Target: a membrane-bound protein from Bastillevirus; the sequence shown may be only one domain of it.

Target sequence: MFTLYTFTYGALCKHDFDDAKSALTFMVAGVDAGDFTPASLWERTPEGSRVVFNRKELRDIYIKS

Starting nanobody (VHH), the first current lead: EVQLVESGGGLVQTGDSLRLSCAASGSIFNIDSMAWFRQAPGKQRELVARVFDDGSTRYADFAKVRFTISRDTAKQTVYLQMSSLRPEDTAVYYCAVQWGDDTYWGQGTQVTVSS

Computed backbone of the complex, before any changes:
């Protein structure tokens, strides 16, 4: 499971996805719509949680998309 | 507090050019990005272009050829040079500034393109 964290009017929000591609598609569309600013993407596993992409990496993905 | 002052909108003819400006005022430093969005009547707001603090840009597909975003960091001002304007470019154009975790929006400037 993947969780995208975003800022909406300064508030941290989270959005859950089955895969990273779906999370990134949602991130690009939302930033282009002006709905939020991306914070980070996390992967949730039985062993715990890890950062997949930090803010800078999400920004680079957004710019190149 | 951040204040955004947009200018440069107006009524023009198809094929004309227009330059929009947006100045950010107040005690602000390290603006992460500045952007232009537009909203036509009955349509959703959409990104036109964004420029980041390292000079990187992103354009909507409709804007890639005809519009250019730029920023003047010393003046904390973002510009949108619009060329070859068409009636479908008619919209209210909004300036947006990302500073920290917050986004600040201007009041909008009307651009109307007649045939």
């Amino acid at each position: 499971m993947f969780t995208l964290y975003t800022f909406t009017y300064g508030a941290l929000c989270k959005h859950d996805f089955d895969d990273a591609k779906s999370a990134l598609t949602f991130m690009v569309a939302g930033v282009d719509a002006g709905d939020f600013t991306p914070a980070s993407l996390w992967e949730r596993t039985p062993e715990g949680s890890r950062v997949v992409f930090n803010r800078k990496e999400l920004r680079d993905i957004y710019i190149k998309s | 507090e951040v204040q955004l002052v947009e200018s440069g909108g107006g009524l023009v003819q198809t094929g004309d050019s227009l330059r929009l400006s947006c100045a950010a005022s107040g005690s602000i430093f390290n603006i992460d990005s500045m952007a232009w969005f537009r909203q036509a009547p009955g349509k959703q707001r959409e990104l036109v272009a964004r420029v980041f603090d390292d000079g990187s840009t992103r354009y909507a597909d409709f804007a890639k050829v005809r519009f250019t975003i730029s920023r003047d960091t010393a003046k904390q001002t973002v510009y949108l040079q619009m060329s070859s304007l068409r009636p479908e470019d008619t919209a209210v154009y909004y300036c947006a500034v990302q500073w920290g975790d917050d986004t600040y929006w201007g009041q909008g400037t009307q651009v109307t393109v007649s045939s």

Every structure and every verdict on binding here comes from computation, with nothing measured in a laboratory. Residues are numbered sequentially along each chain.

## Variant 1: D53K

The substitution D53K, in the binder's CDR2, is predicted to impair binding. In the current lead, D53 forms a salt bridge with the target's R59. The model gives K53 no clear placement, and the salt bridge is gone. The likely reason is charge: lysine is positive, like R59, so an attraction becomes a repulsion. The current lead stays as it was, with D53.

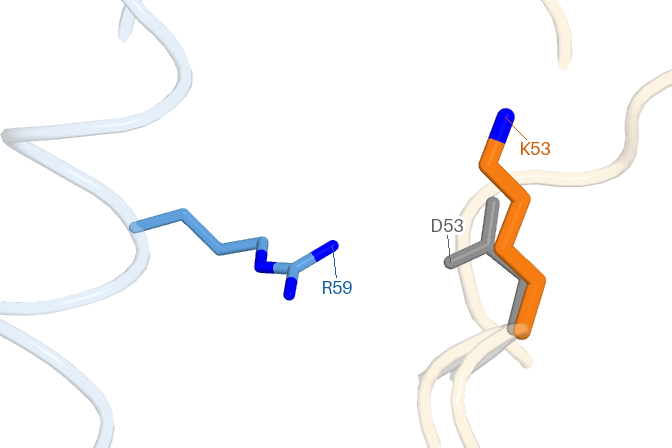
Close-up of D53K, with the old side chain in gray, the new one in orange and the target's R59 in blue. Dashes in these pictures mark polar contacts in a single prediction; only those that persist from model to model count as bonds in the text.

## Variant 2: G100L

Moving to CDR3, G100L is predicted to leave binding about the same. G100 has no side chain to offer; its contact is a hydrogen bond from its own backbone to the target's R55. L100 keeps no steady contact with the target. Elsewhere, the binder's D32 gains a salt bridge with the target's R59, while S56 loses its contact with the target's I63. These shifts may roughly cancel, which would fit the flat result. The current lead keeps G100.

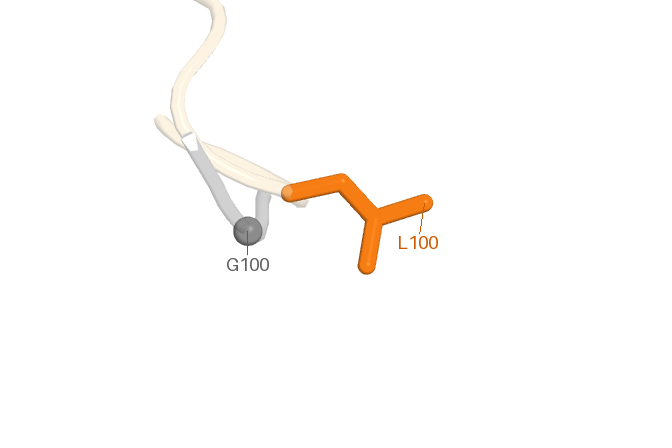
Close-up of G100L, where no target residue lies close enough to be drawn.

## Variant 3: D54Y with D101N

This variant carries two substitutions, D54Y in CDR2 and D101N in CDR3, and together they are predicted to destabilize the complex. In the current lead, D54 forms a salt bridge with the target's R59, alongside D53. D101 forms another with the target's R55 and also rests against the target's F7. Neither Y54 nor N101 is placed clearly by the model. Both substitutions remove a negative charge that faces a target arginine, a plausible cause of the loss, but the pair cannot show which matters more. Neither is carried forward.

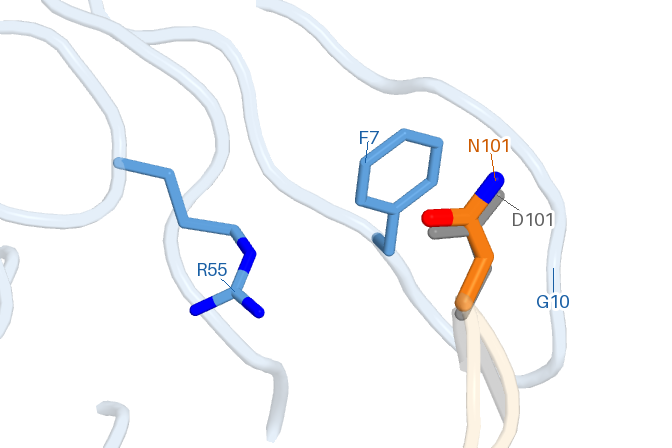
Close-up of D101N, with the target's F7, G10 and R55.

## Variant 4: F52D with T103Y

F52D in CDR2 is combined with T103Y in CDR3, and the pair is predicted to impair binding severely. F52 lies against the target's R59, Y62 and I63, making it a broad nonpolar contact of CDR2. T103 has only a marginal contact with the target's T37. Neither new side chain has a clear placement. A small, charged aspartate is a poor substitute for phenylalanine beside Y62 and I63, so F52D is the likelier culprit, though this variant does not separate the two. The current lead is unchanged.

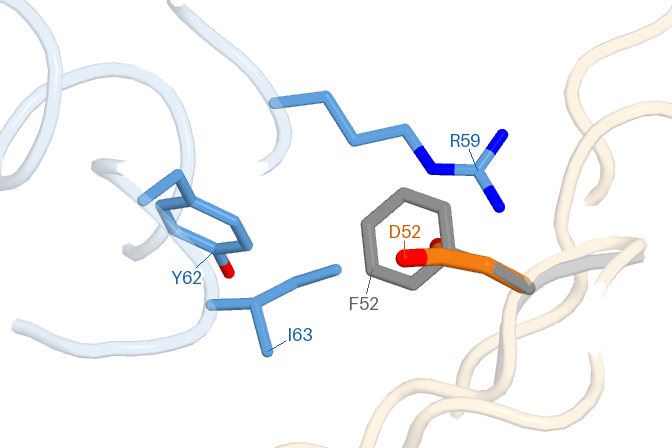
Close-up of F52D, laid onto the earlier design's pose, with the target's R59, Y62 and I63.

## Variant 5: D101L

Here D101L is tried alone, and predicted binding is essentially unchanged. The salt bridge from D101 to the target's R55 disappears, as it must with an uncharged side chain, but L101 still rests against the target's F7. The inference is that the nonpolar contact with F7 makes up for the missing charge pair. So the salt bridge to R55 does not look essential, which makes D54Y a stronger suspect in the earlier pair, without proving it. D101 stays in the current lead.

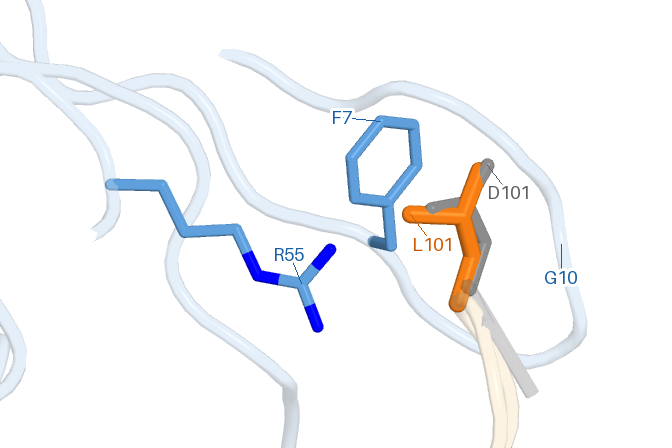
Close-up of D101L, with the target's F7, G10 and R55.

## Variant 6: S56F

S56F, in CDR2, is predicted to destabilize the complex. On paper little changes: S56 touches the target's I63, and so does F56. Phenylalanine offers far more nonpolar surface than serine, yet the prediction gets worse, and the contacts do not explain why. The useful lesson is that a larger greasy side chain is not automatically an advantage, even next to an isoleucine. The current lead retains S56.

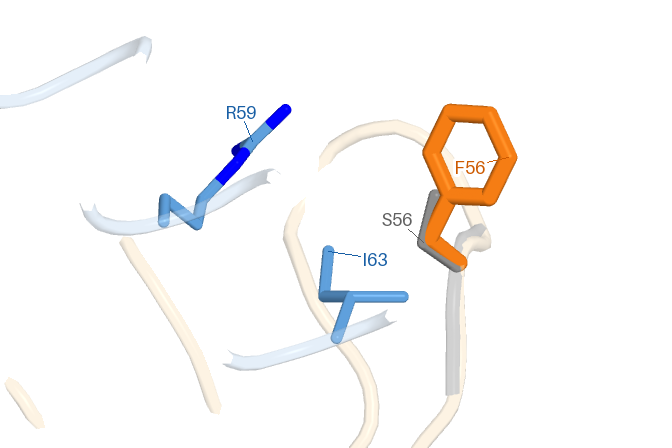
Close-up of S56F, with the target's R59 and I63.

## Variant 7: F52H

With F52H, the CDR2 phenylalanine is replaced on its own, and the substitution is predicted to impair binding. F52 covers the target's R59, Y62 and I63; H52 has no clear placement there. Histidine is also aromatic, but it is smaller and more polar, so it probably suits this partly nonpolar patch less well. Because nothing else changes, this variant ties a loss directly to position 52. F52 remains in the current lead.

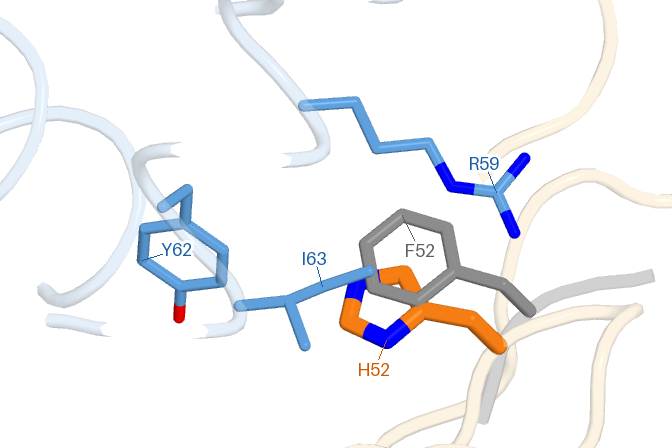
Close-up of F52H, with the target's R59, Y62 and I63.

## Variant 8: T57I with D101L

T57I in CDR2 joins D101L in CDR3, and the two are predicted to make no real difference to binding. T57 has a slight contact with the target's I63, and I57 does no better. L101 again keeps the target's F7 while giving up the salt bridge with R55, and this time G100's backbone hydrogen bond to R55 goes too. The flat outcome matches D101L alone, suggesting that the extra bulk of isoleucine finds little to press against. Neither substitution enters the current lead.

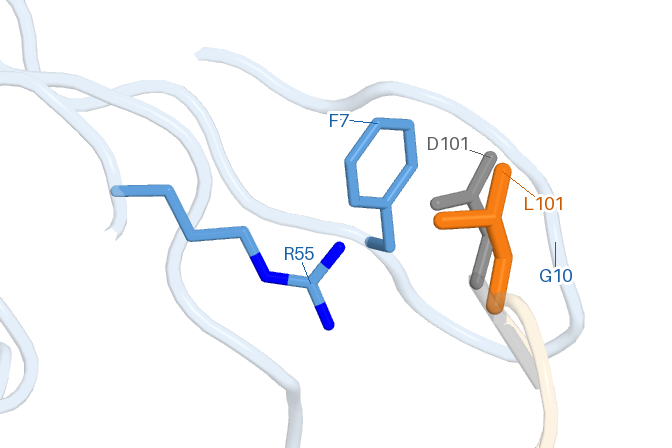
Close-up of D101L from the paired variant, with the target's F7, G10 and R55.

## Variant 9: D32P

D32P changes the binder's CDR1 and is predicted to impair binding. The binder's D32 (not to be confused with the target's own D32) lies at the edge of the interface, with only faint contact with the target's R55 and R59. P32 has no clear placement. Proline removes a negative charge near two target arginines, which may account for the loss even though the original contact is slight. The current lead keeps D32.

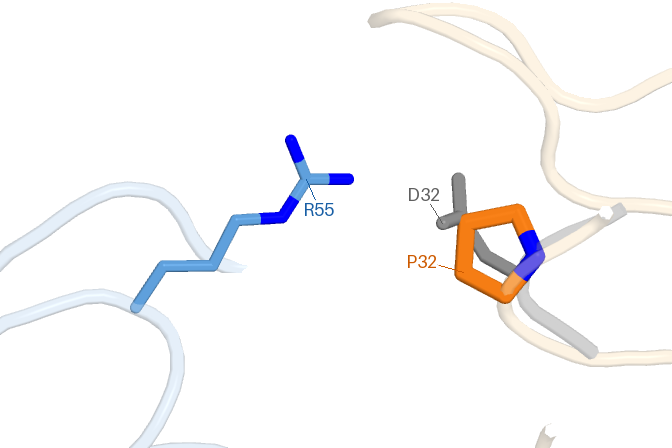
Close-up of D32P, with the target's R55.

## Variant 10: S56R

S56R returns to the CDR2 position where phenylalanine was tried, and it is predicted to improve binding. R56 keeps the contact with the target's I63 and adds a salt bridge with the target's D60. It also comes close to the target's R59, a like charge that should count against it. The net gain suggests that pairing with D60 outweighs that repulsion. S56R is carried forward, so the current lead now has R56.

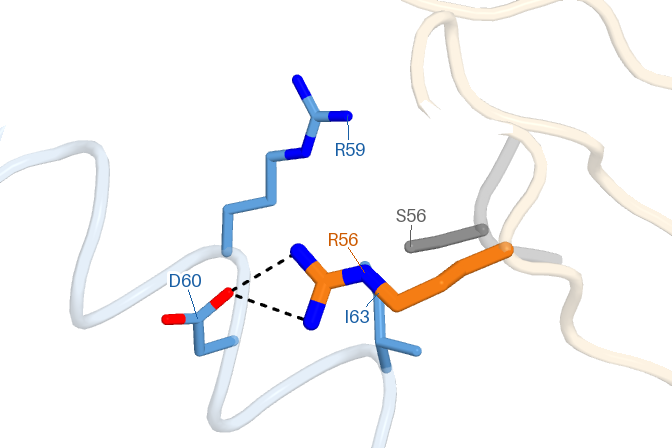
Close-up of S56R, with the target's R59, D60 and I63.

## Variant 11: R50D with R58N

Two CDR2 arginines are replaced at once, R50D and R58N, and the complex is predicted to be strongly destabilized. R50's side chain hydrogen-bonds to the target's V31 backbone and to Y62. R58 forms a salt bridge with the target's D32, hydrogen-bonds to Y62 and S65, and lies against Y62. Neither D50 nor N58 has a clear placement. Losing two positive side chains, one of them paired with an acidic residue, probably explains much of the damage, but the shares cannot be divided here. Both arginines stay.

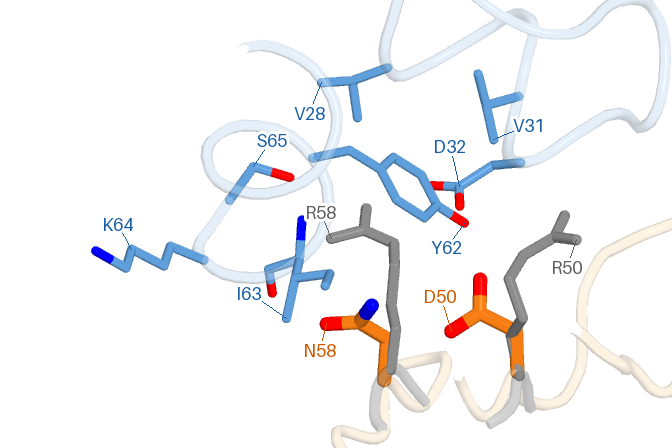
Close-up of R58N and R50D, laid onto the earlier design's pose, with the target's V28, V31, D32, Y62, I63, K64 and S65.

## Variant 12: D101Q with D102F

D101Q and D102F, neighbors in CDR3, are together predicted to stabilize the complex. D101 gives up its salt bridge with the target's R55, but Q101 keeps F7, touches G10 and hydrogen-bonds to G10's backbone. D102 had made that kind of bond to G10 itself; F102 now rests against G10 instead. The likely benefit is that glutamine takes over the polar contact while phenylalanine adds nonpolar surface, though neither substitution can claim the gain alone. Both are carried forward, and the current lead now has R56, Q101 and F102.

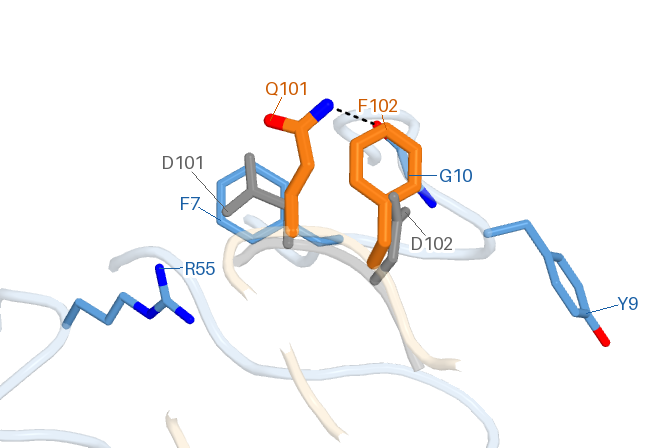
Close-up of D101Q and D102F, with the target's F7, Y9, G10 and R55.

## Variant 13: G100F with T103I

This CDR3 variant pairs G100F with T103I, and its predicted binding is level with the current lead. F100 preserves the backbone hydrogen bond to the target's R55, which does not depend on the side chain. I103 trades a marginal contact with T37 for fuller contact with the target's F36 and T37. That added nonpolar contact brings no predicted benefit, and the contacts do not show what offsets it. G100 and T103 remain.

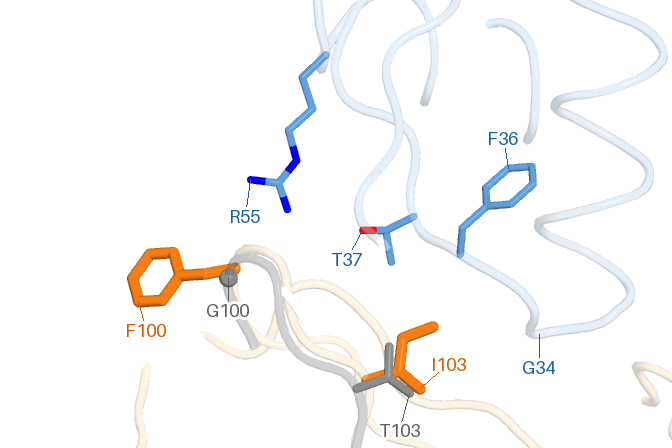
Close-up of T103I and G100F, with the target's G34, F36, T37 and R55.

## Variant 14: R58T

R58T tests one of the CDR2 arginines by itself, and it is predicted to impair binding by a wide margin. T58 still touches the target's Y62 and I63, but the salt bridge with the target's D32 and the hydrogen bonds to Y62 and S65 are gone. Threonine is short and uncharged, so it cannot replace what arginine does beside D32. The loss now belongs to position 58 alone, whatever R50 contributed to the earlier pair. The current lead keeps R58.

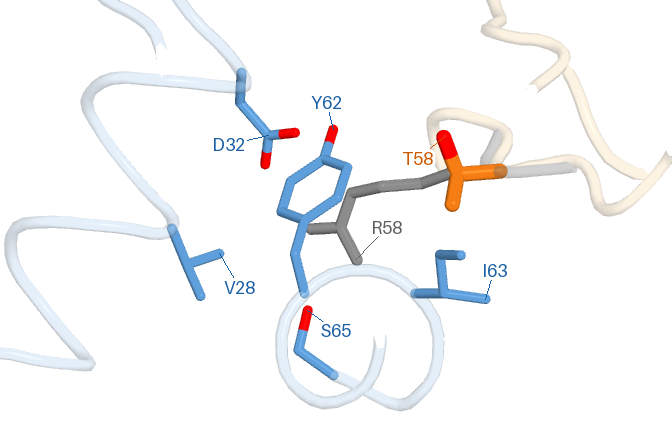
Close-up of R58T, with the target's V28, D32, Y62, I63 and S65.

## Variant 15: Q98L with F102L

Q98L and F102L, both in CDR3, are jointly predicted to improve binding. Q98 touches the target's T37; L98 touches both G34 and T37. L102 loses the steady contact that F102 had with G10. Nearby, W99 now reaches the target's V31 and P38, and R50 hydrogen-bonds to Y62, while G100's bond to R55 and Q101's contact with G10 are lost. Greater nonpolar contact around positions 98 and 99 is a reasonable explanation, but the two substitutions are not separated. Both are carried forward: the current lead now has R56, L98, Q101 and L102.

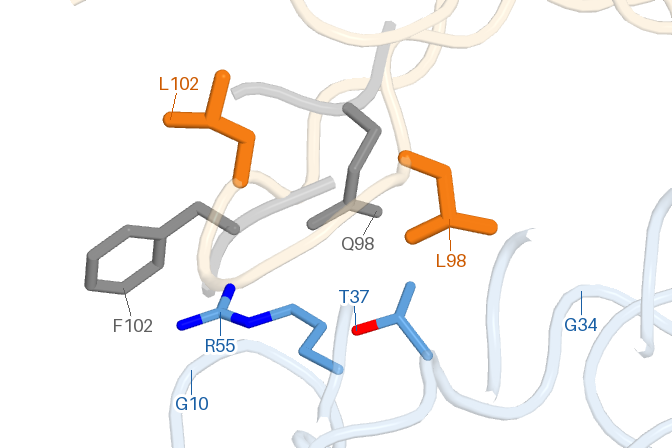
Close-up of Q98L and F102L, with the target's G10, G34, T37 and R55.

## Variant 16: L98F

L98F changes the new CDR3 leucine alone and is predicted to destabilize the complex severely. F98 still touches the target's T37 but loses G34. The disturbance spreads: W99 leaves V31, and R50 loses its hydrogen bonds to V31's backbone and to Y62. A new salt bridge between the binder's D32 and the target's R55 does not compensate. Phenylalanine is larger than leucine, so crowding is the probable cause. L98 stays.

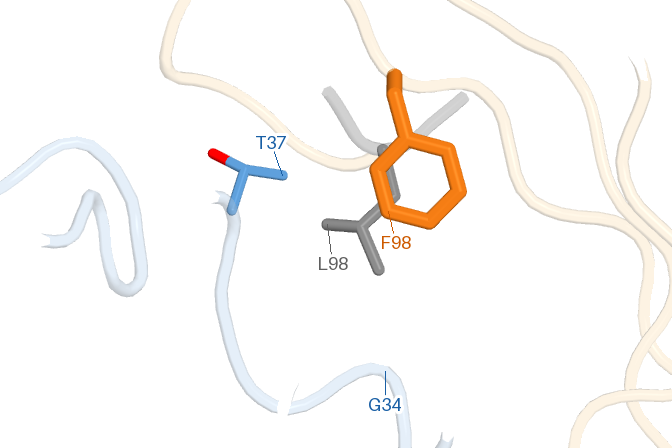
Close-up of L98F, with the target's G34 and T37.

## The final lead

The best design overall is the current lead from variant 15, carrying S56R, Q98L, D101Q and D102L relative to the start. It is predicted to bind far better than the starting nanobody, with moderate confidence in its modelled interface.

Final sequence: EVQLVESGGGLVQTGDSLRLSCAASGSIFNIDSMAWFRQAPGKQRELVARVFDDGRTRYADFAKVRFTISRDTAKQTVYLQMSSLRPEDTAVYYCAVLWGQLTYWGQGTQVTVSS

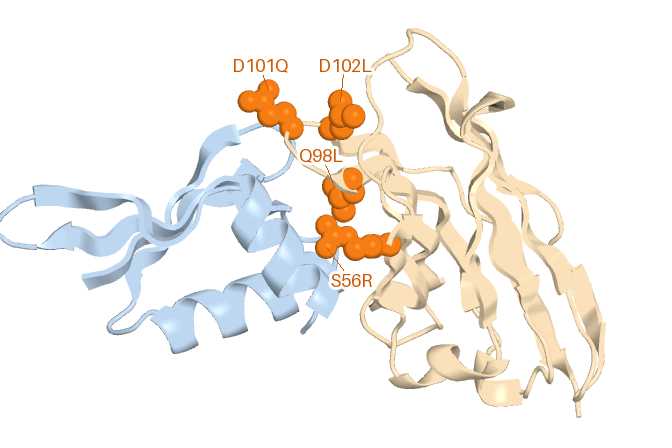
The whole final complex, target in pale blue and binder in pale orange, with the side chains that differ from the start as orange spheres.

## What this target wants from a binder

The predictions favor a CDR2 that matches charge with charge. Position 58 wants arginine, facing the target's D32, Y62 and S65; threonine alone costs a great deal. R50 probably matters too, but it was replaced only together with R58. Position 53 favors a negative side chain facing the target's R59, and lysine should be avoided. D54 faces the same arginine, though its own importance is not isolated. At position 56, arginine is favored for its reach to D60, while phenylalanine is not.

Position 52 wants phenylalanine against R59, Y62 and I63; histidine is worse, and aspartate fares very badly in a pair. In CDR1, aspartate at position 32 is preferable to proline.

In CDR3, position 98 favors a mid-sized nonpolar side chain: leucine arrives in a successful pair, and phenylalanine then proves far too costly. W99 beside it lies against V31, P38, R59 and Y62 in the final model and is best left undisturbed, although it was never varied. Position 101 is tolerant: aspartate and leucine are about equal, and glutamine does well in a pair. Positions 100 and 103 show no gain from added bulk, and the best choice at 102 remains open. The framework residues F37, R45 and L47 also touch the target around D32 to D35, but they are untested, so keeping them is simply the cautious choice.